Side chains and backbone at a nanobody interface with a DUF6429 protein

The starting design was a nanobody that sat with all three CDRs and part of its framework against the strands and loops of a DUF6429 domain-containing protein from an unclassified Parabacteroides. All structures and binding effects described here were computed, and however plausible, none was measured.

Target sequence: MKTIDEVKRDLTLILLYLNSWEEQAHVPYRRSWKGYDFDDIDKLIEQEFISGKHTSKSISFYEEGIAKAKELAKEYGIEV

Starting nanobody: EVQLVESGGGLVQAGGSLRLSCVASGIFDDNTDLAWYRQPPGNERDWVATILGTRTYYADSVKGRFTVSRDNAKNTLYLQMNSLEPEDTATYYCWDFLDDIWGQGTLVTVSS

Here is the predicted structure of the unmutated complex.
């Protein structure tokens, strides 16, 4: 059973993905603006789902982070 | 405030090589995502290469000829350009796309 903190981190990764955009046409990575709990962002960086400096305005998705966000979205009943 | 300064541009003959440098102020580590863009004379800026963590991505037109790398100890992003062609002539820019900060550019001219 997931803790509330684990659920918040899952939802953070899902929201980052839903609000993400492709940096360049046909480039295989996506970006998303920050604006979420920085402890959750730091954990997602530590897990290597996303990349970004502590002070940056935005993050970049790794491929594994995109896959994880889609997996979690399905788990939470969100079609992506 | 983060600043980016490019250097290493110049005149080179076709088939030659150049290494560009982009020195960053402030924090520079594996979570500092950077890109190289270039602007040919009279044209729009085109994407060249990106480093995202340890992962690198290249535009099709430069694959196999250009290599991006970083040295975190020197706060420097490099672009090694080999087998240069006249169409590589452009002003090359370093971009911190997470903070939307551009360098001033360094001019590369490839003569035939």
């Amino acid at each position: 059973m997931k803790t509330i903190d684990e659920v918040k981190r899952d939802l953070t990764l899902i929201l980052l993905y839903l609000n993400s955009w492709e940096e360049q046409a046909h480039v295989p990575y996506r970006r998303s603006w920050k604006g979420y709990d920085f402890d959750d962002i730091d954990k997602l960086i530590e897990q290597e789902f996303i990349s970004g400096k502590h002070t940056s305005k935005s993050i970049s998705f790794y491929e594994e982070g995109i896959a994880k966000a889609k997996e979690l979205a399905k788990e939470y009943g969100i079609e992506v | 405030e983060v600043q980016l300064v490019e250097s290493g541009g110049g005149l080179v003959q076709a088939g030659g090589s150049l290494r560009l440098s982009c020195v960053a102020s402030g924090i520079f580590d594996d979570n500092t995502d950077l890109a190289w863009y270039r602007q040919p004379p009279g044209n729009e800026r085109d994407w060249v290469a990106t480093i995202l963590g340890t992962r690198t991505y290249y535009a099709d037109s430069v694959k196999g000829r250009f290599t991006v790398s970083r040295d975190n100890a020197k706060n420097t992003l490099y672009l090694q350009m080999n087998s240069l062609e006249p169409e590589d002539t452009a002003t090359y820019y370093c971009w911190d796309f997470l903070d939307d900060i551009w360098g001033q550019g360094t001019l590369v001219t490839v003569s035939s």

Residues are numbered sequentially along each chain, without an antibody scheme. CDR1 lay along target residues S51 to K53, CDR2 reached P28, Y29, Y62 and E64, and CDR3 spanned E23, R31 and the stretch from K53 to I59. Every change was made to the binder, on the best design so far, called the template.

The first variant, G53→N, replaced a CDR2 glycine that only grazed target S51 and Y62. Predicted binding was essentially unchanged, and the template stayed. The asparagine packed against Y62, but binder N31 lost a backbone hydrogen bond to target K53, perhaps cancelling any gain.

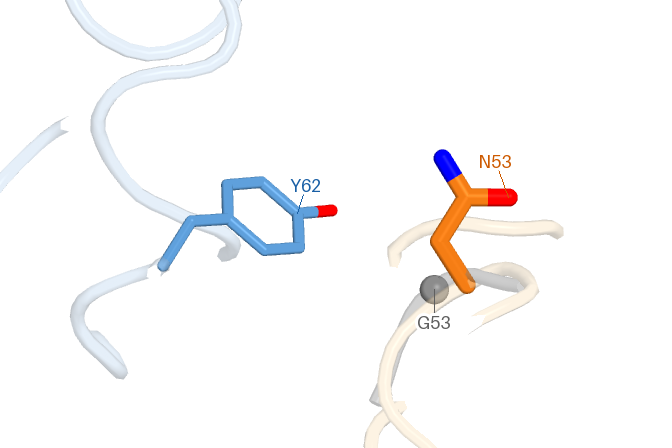
G53→N beside target Y62, with the old side chain gray, the new one orange and target residues blue. Here and below, any dashes link polar atoms that lie close in one sampled model; the text follows the consensus of the predictions, so the two can differ.

T50→V altered a CDR2 threonine that packed and hydrogen-bonded against target Y29. Predicted binding was stronger, and this became the template. Valine touched both P28 and Y29, while the binder's framework Y37 took over hydrogen bonding to Y29. A small nonpolar group probably suited these two rings better.

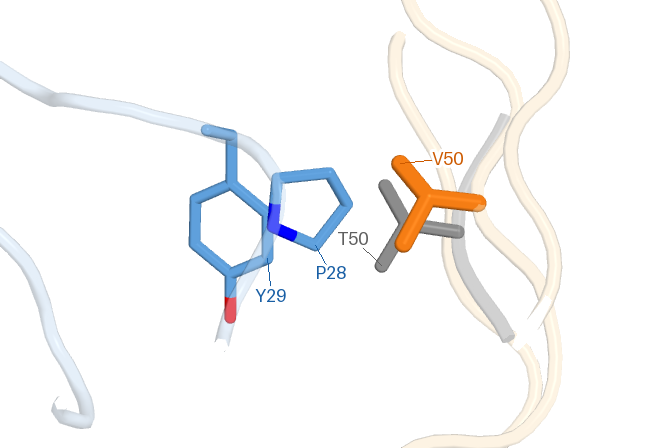
T50→V with target P28 and Y29.

In CDR3, L98→I replaced a leucine that contacted target R31, S56, S58, I59 and S60 and bonded to S58 through its backbone. This weakened predicted binding and was dropped. Isoleucine only brushed those residues and lost the bond, possibly because branching near the main chain held the loop off the strand.

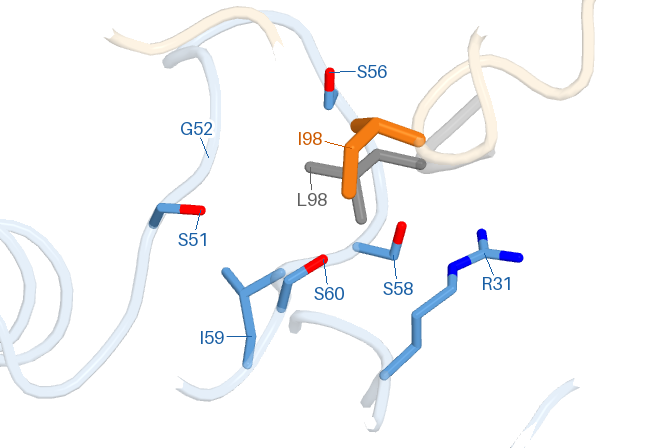
L98→I with target R31, S51, G52, S56 and S58 to S60.

Y57→D + D100→R changed a CDR2 tyrosine resting on target P28 and a CDR3 aspartate paired with target R31, close to the like-charged E23. Predicted binding was much weaker, so neither was kept. The new aspartate bonded to Y29 and the arginine paired with E23, but these apparently could not replace the lost P28 packing and R31 salt bridge.

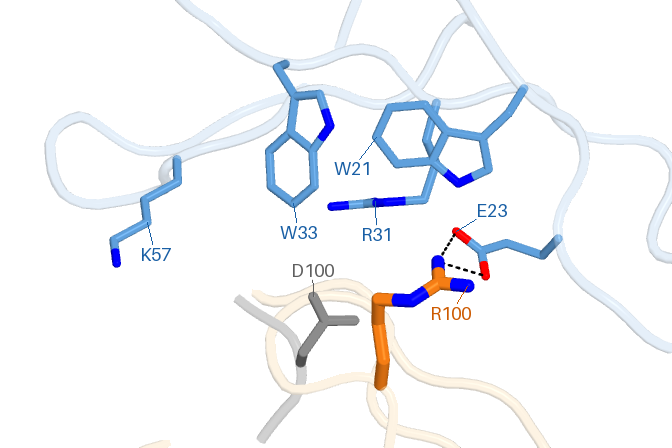
D100→R with target W21, E23, R31, W33 and K57.

D100→E lengthened that same partner of target R31 while preserving its charge. The variant had stronger predicted binding and became the template. Glutamate kept the salt bridge and also packed against R31, presumably through its extra methylene, although E23 remained close.

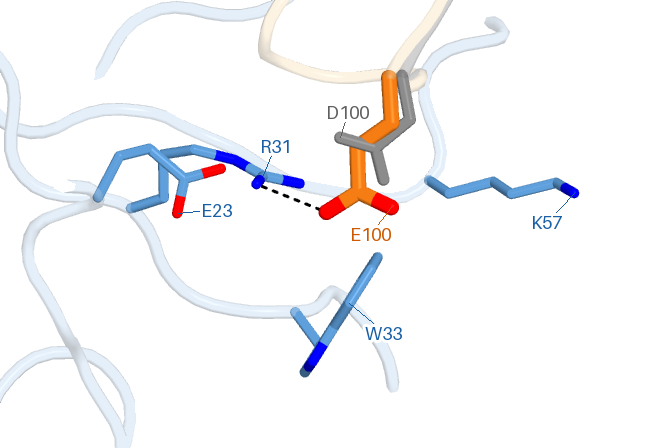
D100→E with target E23, R31, W33 and K57.

I27→N + F97→Y involved a CDR1 isoleucine lying on target K53 and T55, and a CDR3 phenylalanine wedged against target Y29 and R31, with a backbone bond to the latter. Predicted binding weakened sharply, and the pair was discarded. The asparagine found no stable partner, and the tyrosine retained only Y29. Either added polar group may have disturbed a packing site.

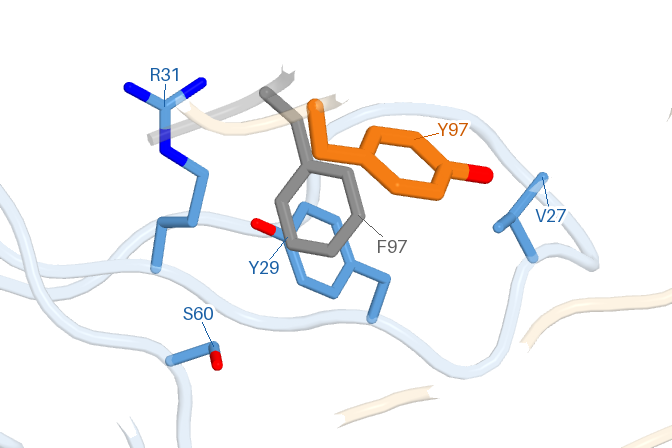
F97→Y with target V27, Y29, R31 and S60.

T32→L + D99→N + E100→I combined a CDR1 position at the fringe of target K53 with two CDR3 acids. Binder D99 had paired with K53 and contacted S56 and K57, while E100 had paired with R31. The result was much weaker predicted binding, and the template stood. Leucine remained peripheral and both CDR3 replacements disengaged, making the lost salt bridges a likely cause.

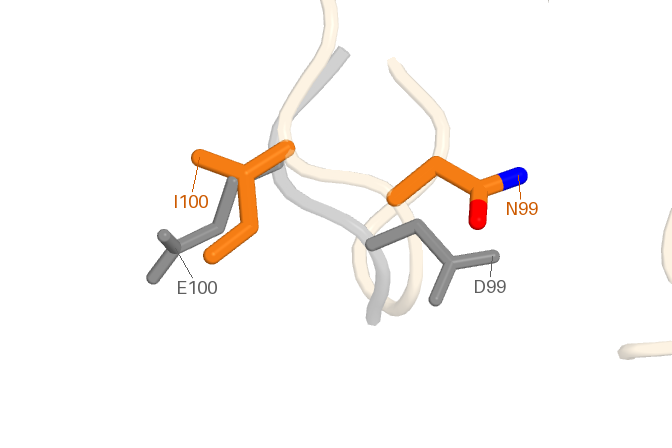
D99→N + E100→I, with the old binder laid onto the new pose.

T32→S + D33→N + T54→K changed two threonines that skimmed target K53 and Y62, respectively, and a CDR1 aspartate bonded to target S51 and S60. Predicted binding was far weaker, and the set was rejected. Asparagine kept both partners and added a bond to the S51 backbone, while serine and lysine stayed marginal. Binder I27 and N31 lost contacts with K53, which may account for the decline.

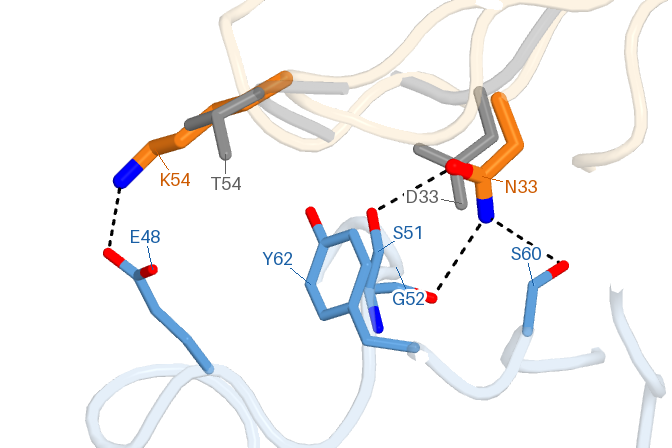
D33→N + T54→K with target E48, S51, G52, S60 and Y62.

G53→F + Y57→F + F97→S altered binder residues that lay near target S51 and Y62, on P28, and against Y29 and R31, respectively. Predicted binding again became much weaker, and nothing was retained. No reliable pose emerged, so contacts could not explain the result.

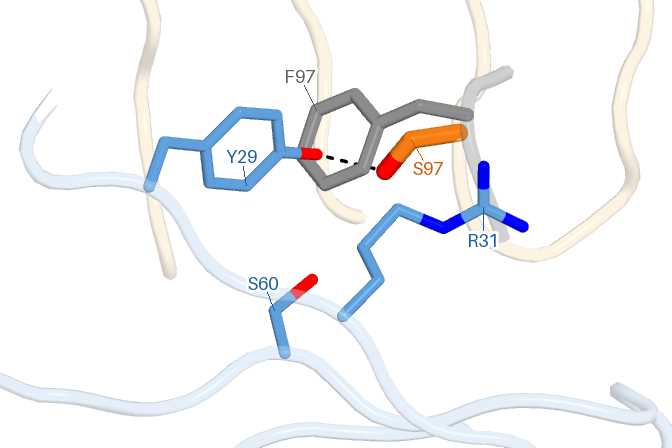
F97→S with target Y29, R31 and S60.

D33→N + T54→K + L98→G revisited the partner of target S51 and S60 and the threonine near Y62, this time also removing the leucine packed along target S56 to S60. Predicted binding was stronger, giving a new template. Glycine made main-chain bonds with K57 and S58, the lysine paired with E48 and bonded through its backbone to Y62, and binder N31 and N33 bonded closely along S51 and G52. Removing the leucine may have let the backbones approach, allowing two previously unrewarded changes to fit, though no single change was isolated.

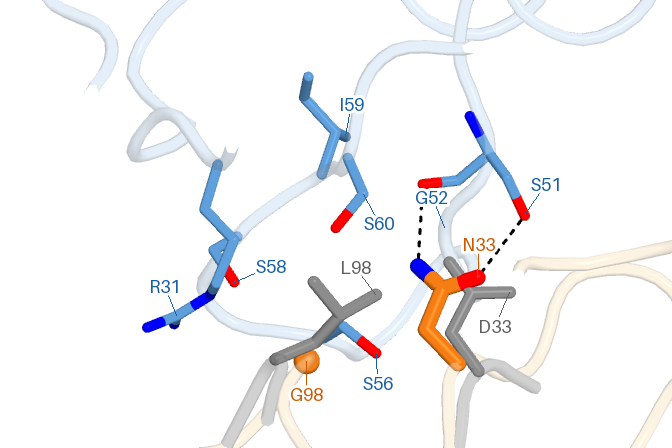
L98→G + D33→N with target R31, S51, G52, S56 and S58 to S60.

G98→A added a methyl group to the glycine bonded to target K57 and S58. With it, predicted binding weakened, so glycine stayed. Alanine held S58 but lost K57, and CDR1 lost bonds to S51 and G52. This closer fit seemed to leave little room for a side chain.

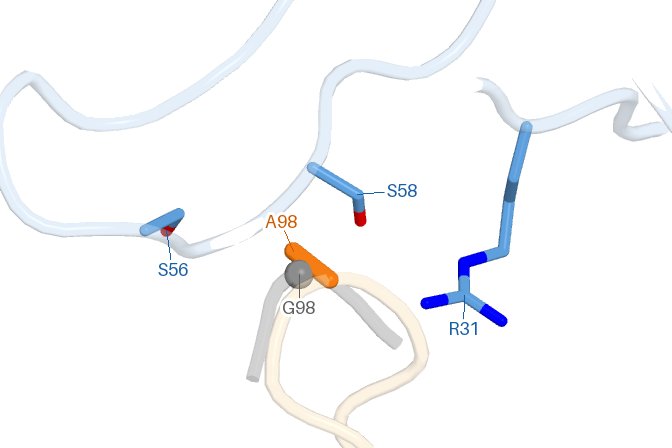
G98→A with target R31, S56 and S58.

G53→T + D99→F replaced the glycine near target S51 and Y62 and the aspartate that touched S56 and bonded to K57. Much weaker predicted binding ruled the pair out. Threonine made little contact, phenylalanine lay on T55 instead, and binder N31 lost its backbone bonds along S51 to K53. Losing the K57 anchor may have unseated CDR1 as well.

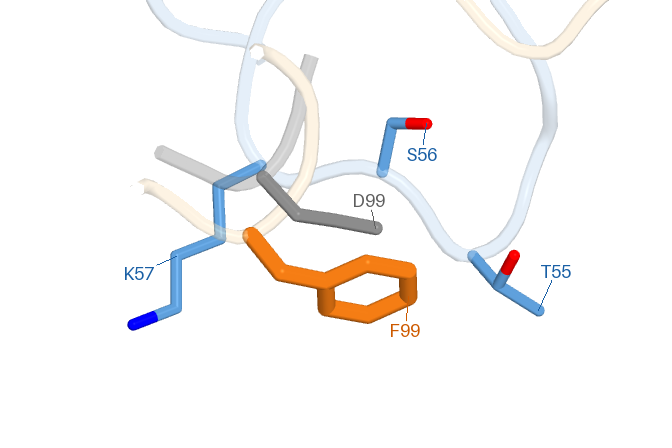
D99→F with target T55, S56 and K57.

V50→W enlarged the valine on target P28 and Y29. Predicted binding became far weaker, and valine was retained. Tryptophan reached E23, Q24, V27 and Y29, but P28 packing and the bond from binder Y37 to Y29 were lost. Despite touching more residues, the ring was probably too bulky.

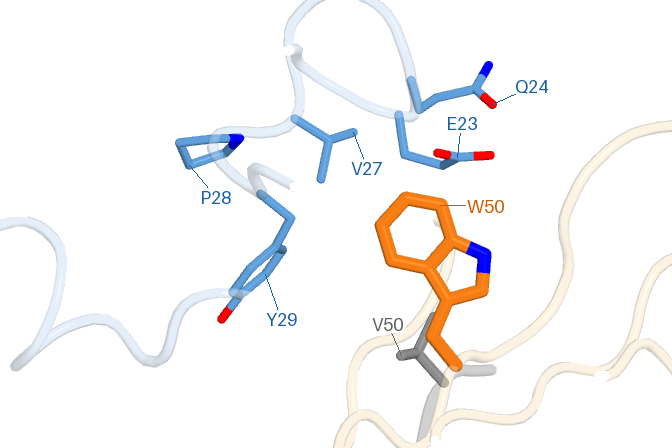
V50→W with target E23, Q24, V27, P28 and Y29.

L52→S + F97→M changed a CDR2 leucine on target Y29, S60 and Y62 and the phenylalanine on Y29, R31 and S60. Predicted binding stayed about level, as did the template. Serine made only glancing contact, but methionine preserved packing on Y29 and R31 and backbone bonds to R31 and S58. New packing by binder W95 on E23 and Y29 may have compensated.

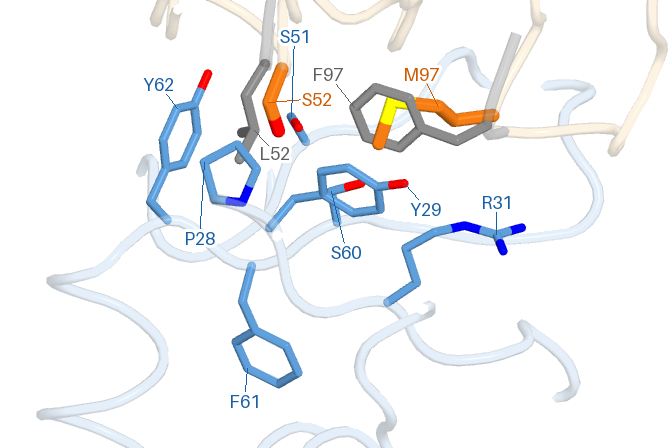
F97→M + L52→S with target P28, Y29, R31, S51 and S60 to Y62.

R55→K exchanged a CDR2 arginine that lay on target Y62 and paired with E64. Predicted binding was weaker, and arginine stayed. Lysine kept both contacts, so they did not explain the difference, although a flat guanidinium group may suit a ring and a carboxylate better.

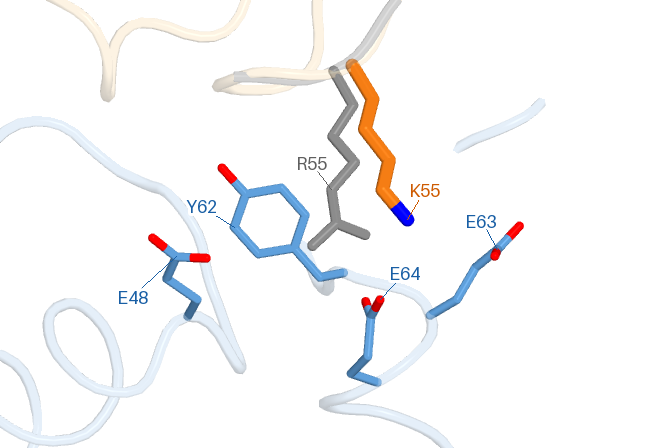
R55→K with target E48, Y62, E63 and E64.

N31→F + V50→T replaced the CDR1 asparagine whose backbone followed target S51 to K53, together with the valine on P28 and Y29. The pair gave weaker predicted binding and was set aside. Phenylalanine reached I45 but kept only the K53 backbone bond, while threonine gave up P28 and reversed an earlier gain. Both may have contributed.

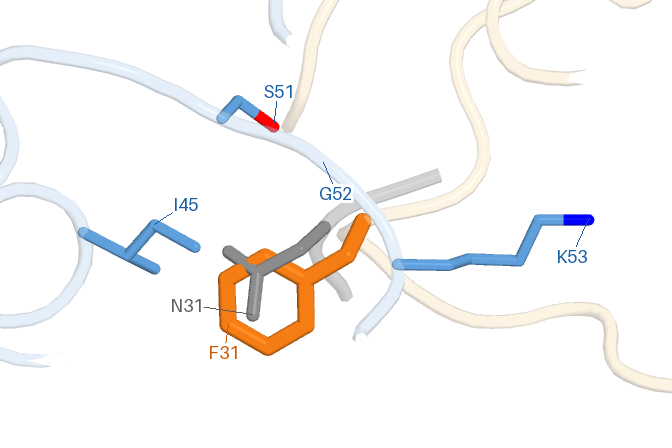
N31→F with target I45, S51, G52 and K53.

T32→S + E100→D shortened a threonine now packed on target K53 and the glutamate that touched W33 and paired with R31. Predicted binding was stronger, and both changes were adopted. Serine stayed on K53, aspartate kept the salt bridge, and binder G53 gained a backbone bond to S51 while W95 packed on E23 and Y29. Since each change had been on the losing side of an earlier comparison, their value probably depended on the surrounding loops.

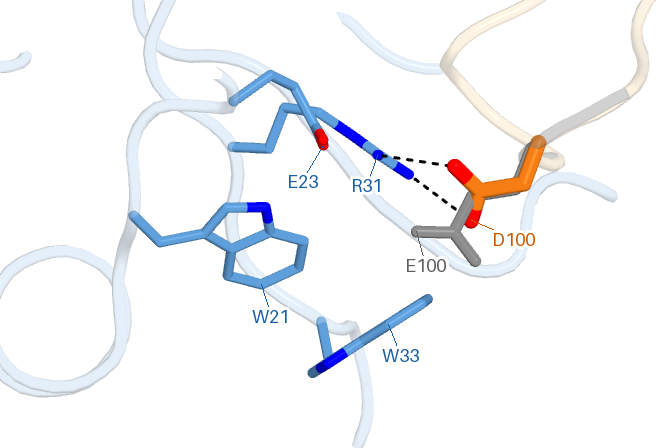
E100→D with target W21, E23, R31 and W33.

This variant was the best overall, with a confidently modelled interface and far stronger predicted binding than the start. It carried T32→S + D33→N + T50→V + T54→K + L98→G.

Final nanobody: EVQLVESGGGLVQAGGSLRLSCVASGIFDDNSNLAWYRQPPGNERDWVAVILGKRTYYADSVKGRFTVSRDNAKNTLYLQMNSLEPEDTATYYCWDFGDDIWGQGTLVTVSS

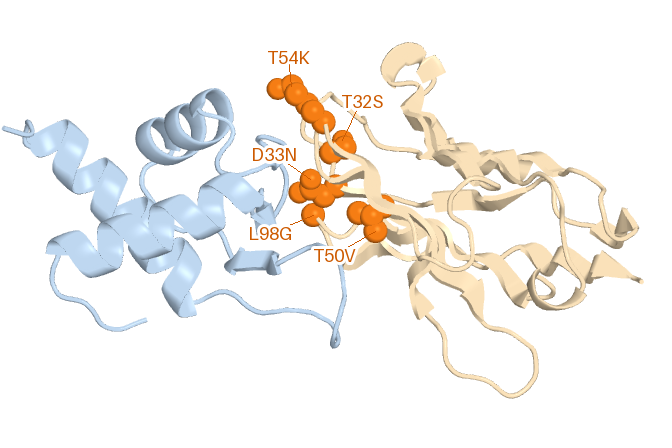
The final complex, with the target pale blue, the binder pale orange and side chains that differ from the start as orange spheres.

The predictions favored a binder that ran its backbone close along target S51 to K53 and K57 to S58, using N31 and N33 in CDR1 and glycine at 98 in CDR3. Target P28 and Y29 called for compact nonpolar packing from valine at binder position 50, supported by Y57 and by phenylalanine, or perhaps methionine, at 97. Around these contacts, the preferred designs had an acid at binder position 100 for target R31, aspartates at 96 and 99 for K53 and K57, lysine at 54 for E48, and arginine at 55 for Y62 and E64. The predictions argued against bulk at 50, isoleucine or alanine at 98 and, from combined changes only, polar replacements at 97 or removal of the acids at 99 and 100.